# Point mutations in a minibinder against a Bys1 family protein

Target, a Bys1 family protein from Mycosphaerellaceae: MQPTSMLLTLLGLSTYTSASSLQINNYCTDSLWTTLTSPSQPFAEPFEIPSGVANISDISGSGNSLGVTFSKDYYAENTPKLVLGFTSVNGRLWWSLGDISGDPFKGKAFNVTTPDHDGKDVCGDAVGVDGENHNCDEGDFTLTFNPCFE

Starting minibinder, 69 residues: MNASITRIPFGGKSGFFPLYLFKVDGLVIPAPQLPPVEDEEEEEELEEELEEMLERVIEQMEERERRRQ

Predicted structure:
Amino acid sequence: MQPTSMLLTLLGLSTYTSASSLQINNYCTDSLWTTLTSPSQPFAEPFEIPSGVANISDISGSGNSLGVTFSKDYYAENTPKLVLGFTSVNGRLWWSLGDISGDPFKGKAFNVTTPDHDGKDVCGDAVGVDGENHNCDEGDFTLTFNPCFE
Amino acid sequence: MNASITRIPFGGKSGFFPLYLFKVDGLVIPAPQLPPVEDEEEEEELEEELEEMLERVIEQMEERERRRQ
């Protein structure tokens, strides 16, 4: 006898999991060179996202860092780098923006949005490096980086 | 190999708290951003975690150089 079959069905319906995703939409006319790092993998070869291409990843864990630049020499000291940091801990998402050696999107614009299925930003948004610590409960939305959105 | 950890203070352009850099042989590697710490015990754990991450960075860079030779 399978005494939990109805319960499994209800758990299946009621355990509809929400997972946040990271999406990068390269609206620029040049390739982006990106790194996605974490405490267990804190060094990565830069990955190219060609003009007009989107990249989508799942968000998990603490200490994630998306680094973005226009140069393959991402780690060189004088290469301007945008850093989008994000952490998923205890059911909350934290995210913030910083730059190192200058903002690579000066004169080009970028924003970060957090749209849900209806297109509503549910974890804040930013235009440029805004100096804010963003946080919210995790949910079914996409942390979306939109360089050169103009 | 020359290696250090540099902290960029809150309130500047870092946004999330705080932004750390690993400097390794002239390269600048953004450290993963970690949640804000609330007490001395968490601060000690953060420092240990950053040091472990720097060791992993060094190992991965050395391994990459060995493979390229």
């Amino acid at each position: 006898m399978q005494p939990t079959s109805m319960l499994l069905t209800l758990l299946g319906l009621s355990t509809y999991t929400s997972a946040s995703s990271l999406q990068i939409n390269n609206y620029c006319t040049d390739s982006l060179w990106t790194t996605l790092t974490s405490p267990s993998q804190p060094f990565a070869e830069p990955f190219e996202i060609p003009s007009g291409v989107a990249n989508i990843s799942d968000i998990s864990g603490s200490g994630n860092s998306l680094g973005v630049t226009f140069s393959k020499d991402y780690y060189a000291e004088n290469t301007p780098k945008l850093v989008l940091g994000f952490t998923s801990v205890n059911g909350r998402l934290w995210w913030s923006l910083g730059d190192i050696s200058g903002d690579p999107f000066k004169g080009k614009a970028f924003n970060v949005t957090t749209p849900d299925h209806d297109g509503k930003d549910v974890c804040g948004d930013a235009v440029g490096v805004d100096g804010e610590n963003h946080n919210c409960d995790e949910g079914d939305f996409t942390l979306t980086f939109n360089p050169c959105f103009e | 190999m020359n290696a250090s950890i540099t902290r960029i203070p809150f309130g500047g352009k870092s946004g999330f708290f705080p932004l750390y850099l690993f400097k390794v042989d002239g390269l600048v590697i953004p450290a993963p951003q970690l949640p804000p710490v609330e007490d001395e015990e968490e601060e000690e754990e953060l420092e240990e975690e950053l040091e472990e991450m720097l060791e992993r960075v060094i190992e991965q860079m050395e391994e990459r150089e060995r493979r390229r030779q």

The site spans several target strands and the loops beside them. The binder's helix lies against target Pro39, Pro42 and Phe43 and forms a salt bridge with Glu45. Its second and third strands cover target Tyr75, Val83 and Ile100, and the loop that follows runs past target Gly63, Thr87 and Trp94.

All structures and outcomes come from a predictive model rather than measurement, and real binding may differ. Each mutant carries one mutation in the binder and is compared with the parent, the best design up to that point.

## 1. V57I

The V57I mutant's predicted grip on the target is no tighter or looser than before. In the parent's helix, Val57 rests on target Pro42 and Phe43. The mutant cannot be placed reliably, so the fit of the extra methyl group is unknown. Val57 stays.

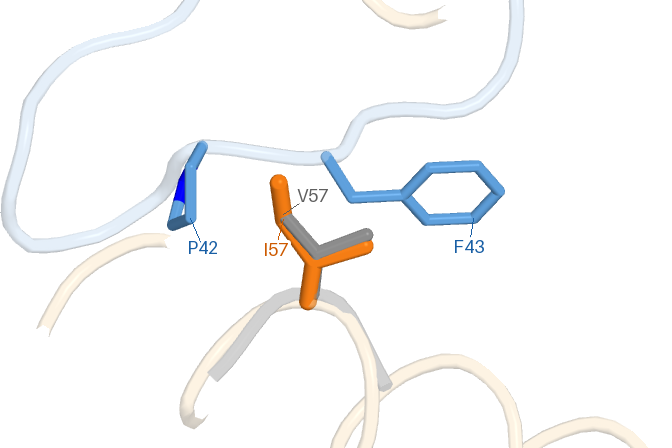
V57I, with the old side chain in gray, the new one in orange, and target Pro42 and Phe43 in blue. In every panel, a dashed line is a polar contact in that particular model; the text counts only contacts that most of the models share.

## 2. P30L

Once P30L is made, the modelled interaction is undermined. Pro30, in the binder's third strand, sits among target Tyr74, Val83 and Ile100. Its compact, rigid ring may suit this spot better than leucine does, although the mutant's pose is too uncertain to confirm this. Pro30 is retained.

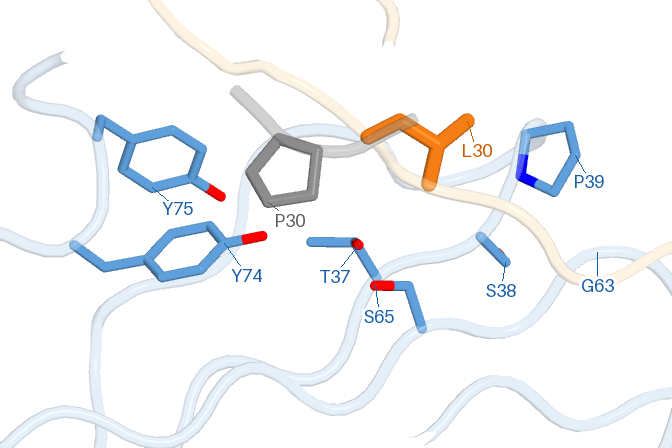
P30L, with target residues including Pro39, Gly63, Tyr74 and Tyr75.

## 3. A31T

The binder carrying A31T is predicted to match the parent in binding. Binder loop residue Ala31 only grazes target Ser65, and the model gives no dependable position for the threonine. The mutation is not kept.

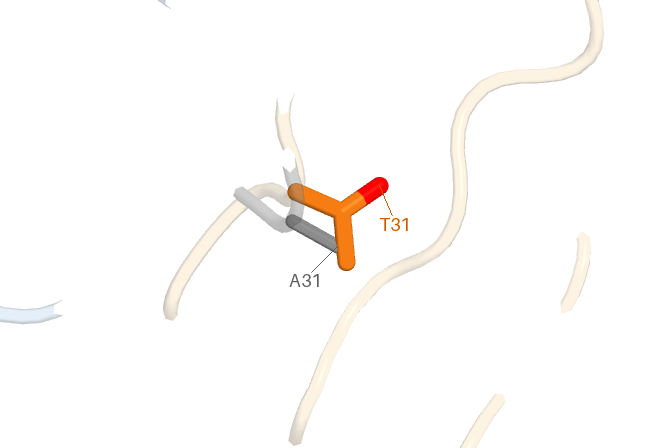
A31T, with no target residue near enough to draw.

## 4. Q60L

Q60L is expected to favor complex formation. In the binder's helix, Gln60 lies against target Phe43 and hydrogen-bonds to its backbone. Leucine keeps the packing without the bond, and binder Arg56 also loses its hydrogen bond to the backbone of target Pro39. A nonpolar neighbor for the aromatic ring apparently outweighs these losses. This mutant becomes the parent.

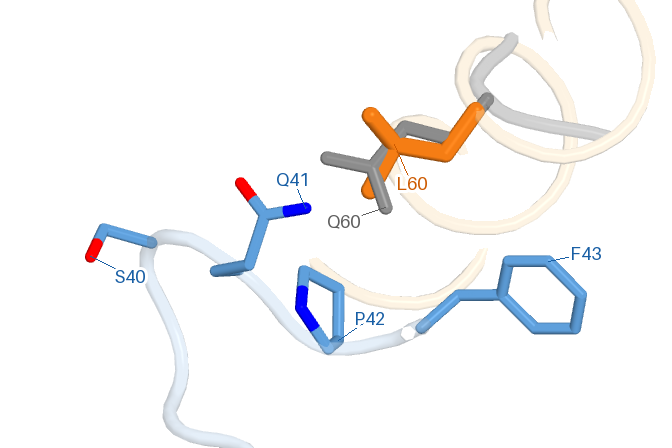
Q60L, with target Ser40, Gln41, Pro42 and Phe43.

## 5. S14W

Modelled with the target, the S14W mutant seems no different as a binder. Ser14, in a binder loop, has no consistent target contact, and tryptophan merely brushes target Gly131. The large ring probably buries too little surface to matter. Ser14 stays.

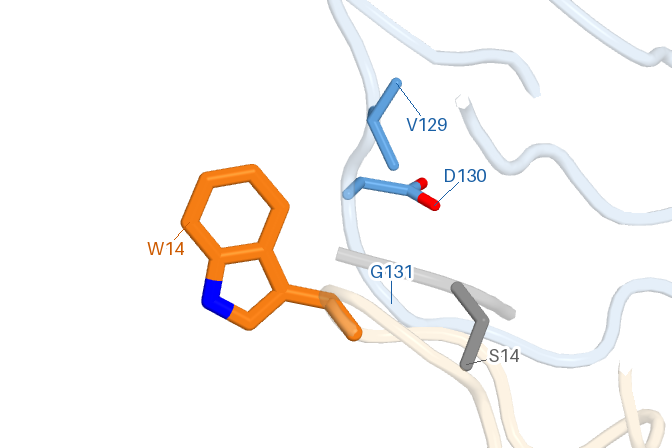
S14W, with the parent overlaid on the new pose beside target Val129, Asp130 and Gly131.

## 6. F16Q

The F16Q mutant's computed hold on the target is about the same as before. Phe16, in the binder's second strand, skims target Gly131, Glu132 and Asn133, whereas glutamine skims only Asn133. Binder Phe10 gains packing against target Leu97 and Gly98, without a net benefit. The parent is unchanged.

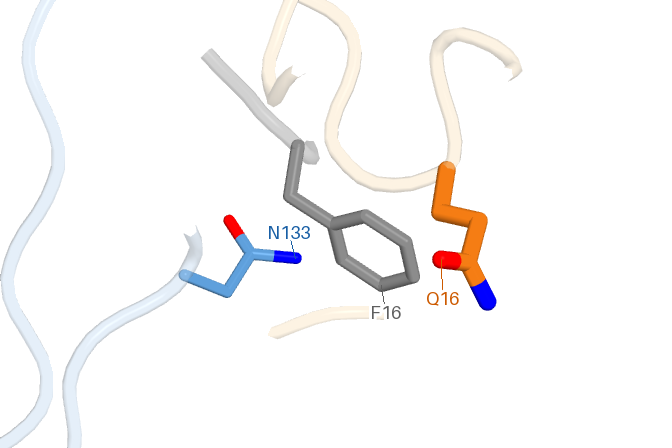
F16Q, with the parent overlaid on the new pose beside target Asn133.

## 7. D39E

With D39E in place, the predicted interaction is weakened. Binder loop residue Asp39 makes no persistent target contact, and the mutant's placement is uncertain. The mutation keeps the charge and adds a methylene group, and the contacts do not explain the loss. Asp39 is retained.

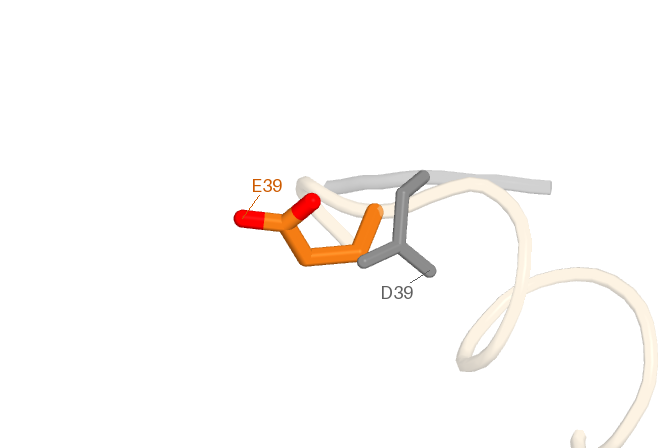
D39E, with no target residue within drawing distance.

## 8. L19E

Carrying L19E, the binder performs on a par with the parent in predicted binding. Leu19, in the binder's second strand, leans on target Ile100, while glutamate finds no steady partner. Elsewhere, the backbone of binder Ser14 gains a hydrogen bond to target Asn133, and binder Phe16 meets target Trp94. Binder Phe17 and Pro35 lose their packing against target Asn133 and Thr87, respectively. These changes may offset one another, and the mutation is dropped.

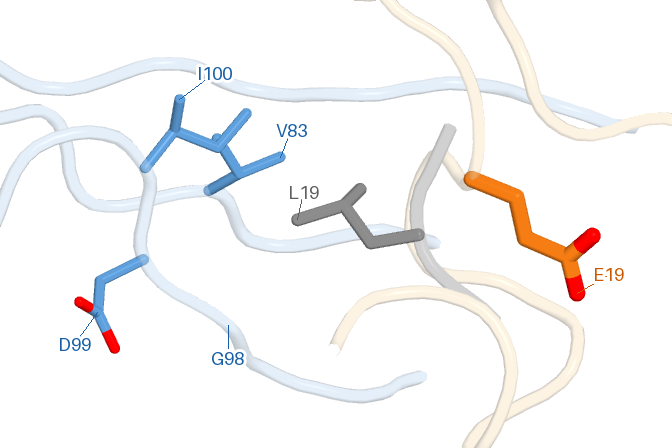
L19E, with target Val83, Gly98, Asp99 and Ile100.

## 9. K13R

K13R is expected to leave complex formation unaffected. Lys13, in a binder loop, has no lasting target contact. Arginine forms a salt bridge with target Asp99, and their backbones share a hydrogen bond. Such polar contacts may do little more than replace interactions with water. Lys13 stays.

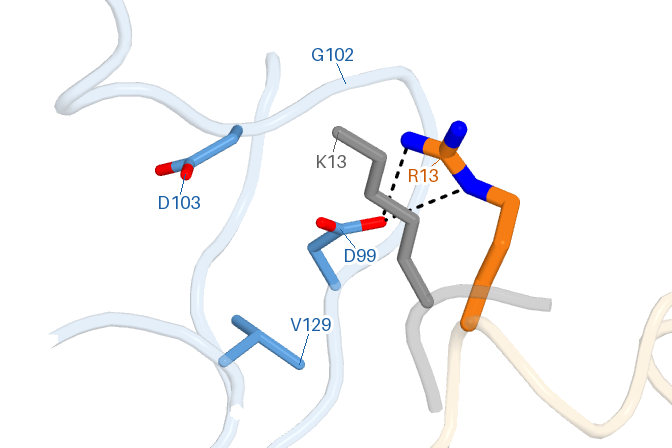
K13R, with target Asp99, Gly102, Asp103 and Val129.

## 10. Q33T

In the modelled complex, the Q33T mutant appears to bind much as the parent does. Binder loop residue Gln33 covers target Gly85 and hydrogen-bonds to target Ser96. Threonine keeps the packing but bonds instead, through its backbone, to target Ser65. Binder Phe16 gains contact with target Trp94, while binder Pro32 loses contact with target Gly63. The exchange seems roughly even, and Gln33 stays.

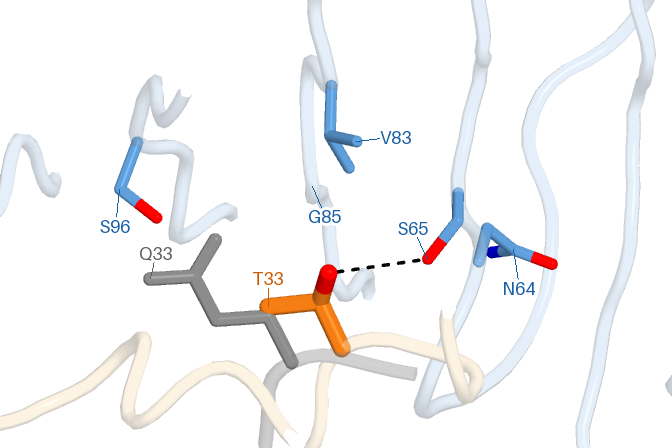
Q33T, with target Asn64, Ser65, Val83, Gly85 and Ser96.

## 11. L34F

The L34F mutant's predicted grip is tighter than before. Leu34, in the same binder loop, scarcely reaches target Ser62 and Gly63. Phenylalanine settles against both and against target Pro39, suggesting that a broad, flat ring covers this surface better.

Binder Phe17 and Leu19 also gain packing against target Gly85 and Val83, respectively, while binder Val28 loses contact with target Lys81. Binder Gln33 trades its hydrogen bond to target Ser96 for a backbone pairing with target Gly63. L34F is carried forward.

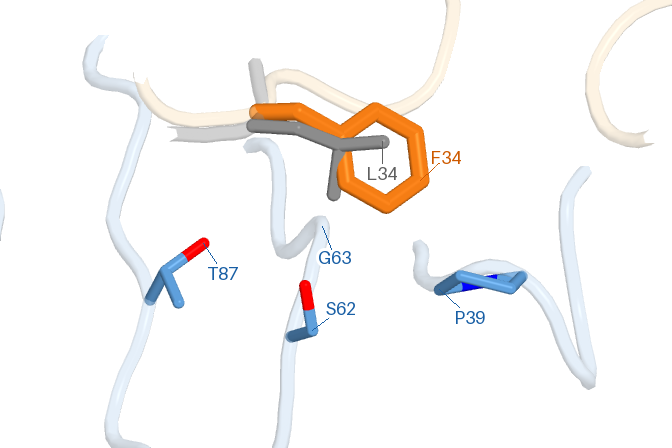
L34F, with target Pro39, Ser62, Gly63 and Thr87.

## 12. L19R

Once L19R is made, the computed interaction is strengthened. Binder Leu19 now lies across target Val83, Gly98, Asp99 and Ile100, and arginine replaces that packing with a hydrogen bond to the Asp99 backbone. The bond may help, and the earlier glutamate result also suggests that leucine's packing is dispensable. This mutant becomes the parent.

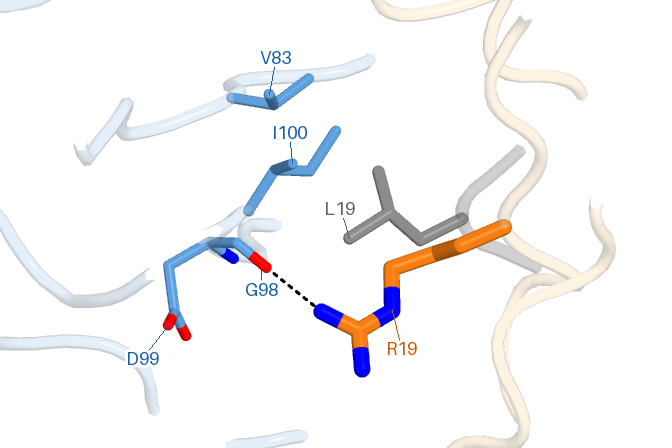
L19R, with target Val83, Gly98, Asp99 and Ile100.

## 13. L27Y

The binder carrying L27Y underperforms the parent in predicted binding. At this position in the binder's third strand, leucine and tyrosine both rest against target Tyr75. The contacts therefore do not explain the loss, though the larger, stiffer side chain may fit less well. Leu27 is retained.

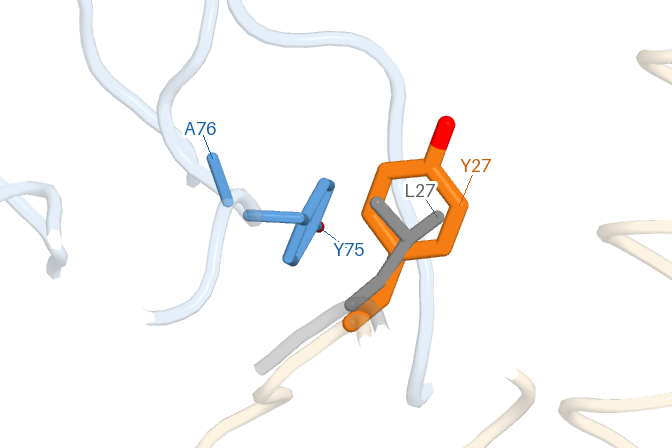
L27Y, with target Tyr75 and Ala76.

## 14. M53I

M53I is predicted to favor complex formation. In the binder's helix, Met53 contacts target Pro39, whereas isoleucine reaches both Pro39 and Pro42. The branched, less flexible side chain plausibly offers a better surface for these proline rings. Binder Leu60 also gains contact with target Pro42. M53I is carried forward.

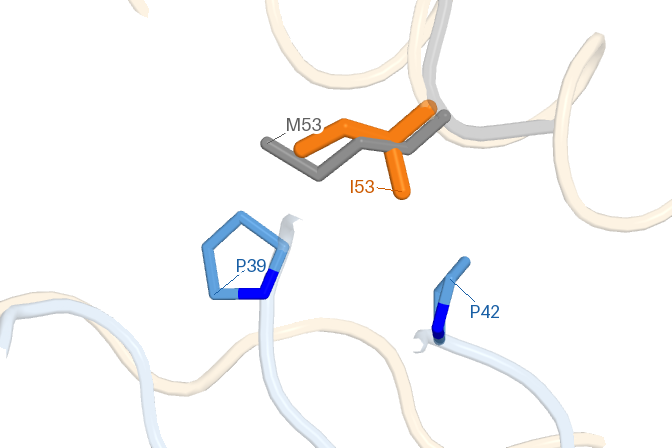
M53I, with target Pro39 and Pro42.

## 15. I8V

Modelled in complex, the I8V mutant seems neither a stronger nor a weaker binder. Ile8, in the binder's first strand, has only glancing contact with target Ile100, and the shorter valine loses it. That contact probably contributes little. Ile8 stays.

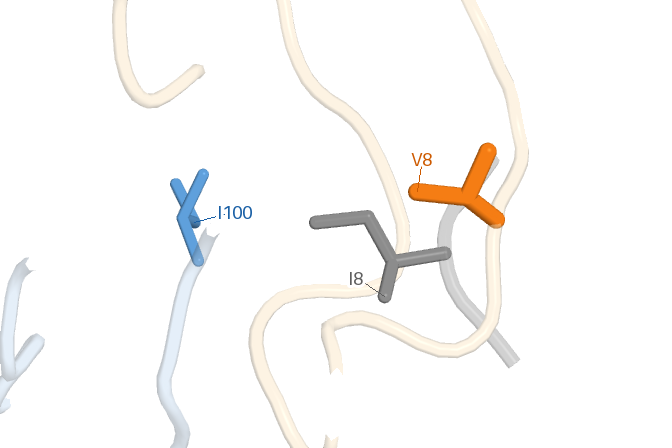
I8V, with target Ile100.

## 16. R56T

The R56T mutant is predicted to hold the target about as tightly as before. Arginine and threonine both sit against target Pro42 from the binder's helix, suggesting that this contact needs neither length nor positive charge. The parent keeps Arg56.

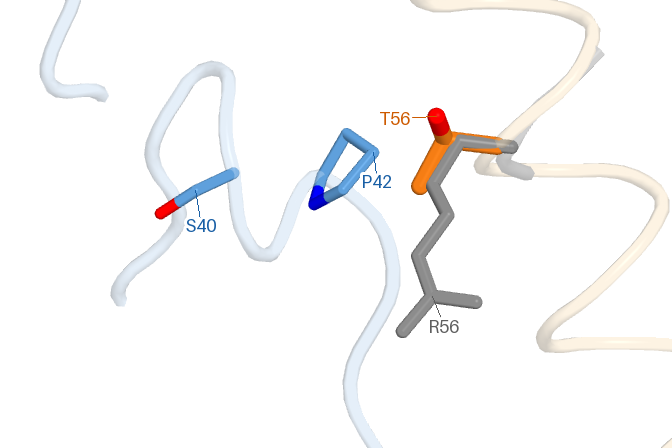
R56T, with target Ser40 and Pro42.

## 17. R19G

After R19G, the modelled interaction is preserved. In the current parent, Arg19 only grazes target Val83 and Gly98, and glycine has no stable contact. The side chain thus seems dispensable in this background, which cautions against attributing arginine's earlier gain to its hydrogen bond alone. Arg19 stays.

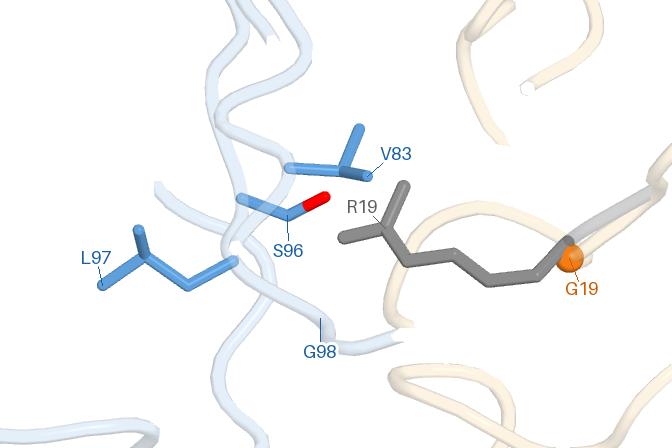
R19G, with target Val83, Ser96, Leu97 and Gly98.

## 18. F16Q

The binder carrying F16Q outperforms the current parent in predicted binding. Binder Phe16 lightly touches target Asn133, and glutamine has no steady target contact, but binder Ser14 gains a hydrogen bond to target Glu132. The benefit may be indirect, arising from a shift in the neighboring binder loop. The same mutation is neutral in mutant 6, so its effect appears to depend on the rest of the sequence. F16Q is carried forward.

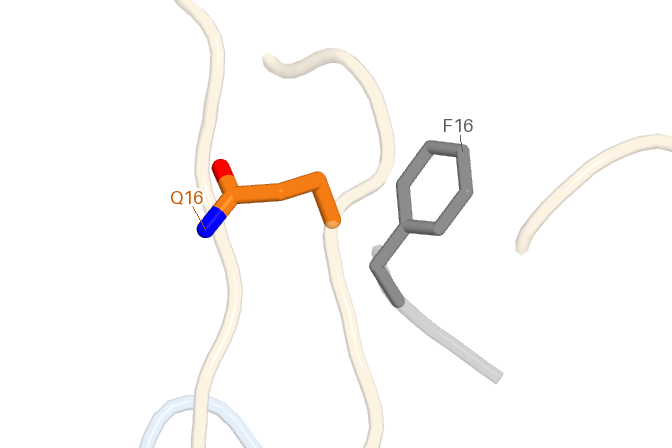
F16Q, with the parent overlaid on the new pose and no target residue near enough to draw.

## 19. V57I

V57I is expected to disfavor complex formation in this parent. Both side chains contact target Pro42 and Phe43, and binder Pro30 gains packing against target Tyr74, so the contacts offer no clear cause. The mutation is neutral in mutant 1, and one possibility is that the binder's helix, now carrying Ile53 and Leu60, has less room for added bulk. Val57 is retained.

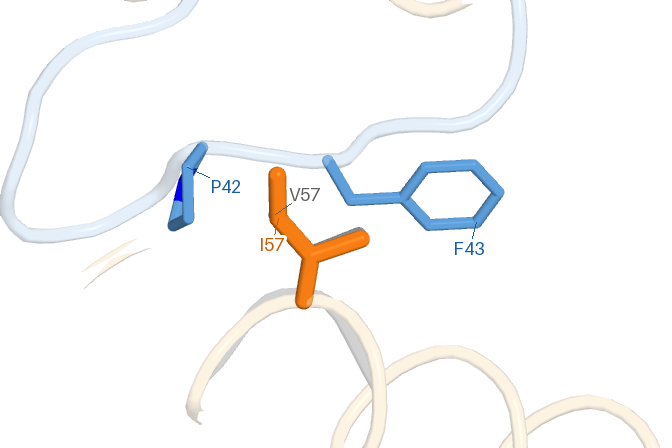
V57I, with target Pro42 and Phe43.

## The final design and what the target favors

The best design is mutant 18, which combines F16Q, L19R, L34F, M53I and Q60L. Its predicted binding is far better than that of the starting design, and its interface is modelled with confidence.

Final sequence: MNASITRIPFGGKSGQFPRYLFKVDGLVIPAPQFPPVEDEEEEEELEEELEEILERVIELMEERERRRQ

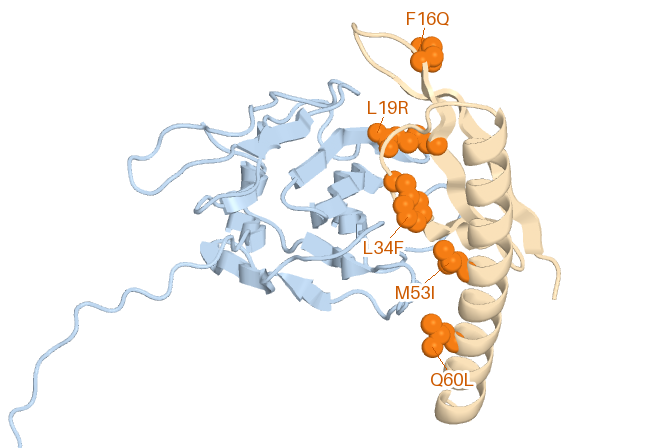
The whole final complex, with the target in pale blue, the binder in pale orange and the side chains that differ from the start as orange spheres.

The predictions favor a nonpolar helix face against target Pro39, Pro42 and Phe43, supplied by binder Ile53, Val57, Leu60 and Met61. Binder position 56 accepts arginine or threonine, while binder Arg64 and Arg68 form salt bridges with target Glu45. In the preceding loop, an aromatic ring is favored over leucine at binder position 34, where it covers target Pro39, Ser62 and Gly63. Beside it, binder Gln33 pairs its backbone with target Gly63, and binder Pro35 and Pro36 rest on target Trp94.

The binder's third strand contributes mostly aliphatic contacts. Its Leu27 and Ile29 meet target Tyr75, its Val28 pairs with that residue's backbone, and its Pro30 lies against target Lys81, Val83 and Ile100. Elsewhere, binder Phe10 covers target Leu97 and Gly98, and the binder loop from Gly12 to Ser14 hydrogen-bonds to target Gly131 and Glu132, largely through its backbone. Glutamine is favored at binder position 16 only in the later background. Binder Arg19 bonds to target Ser96 in the final model, although glycine does about as well where it is tried.

The predictions argue against leucine at binder position 30, tyrosine at 27, isoleucine at 57 in the final helix and, for unclear reasons, glutamate at 39. They give no reward for a salt bridge from position 13 or a bulky ring at 14. The most readily explained predicted gains come from fitting nonpolar side chains to the target loop that runs from Pro39 to Phe43.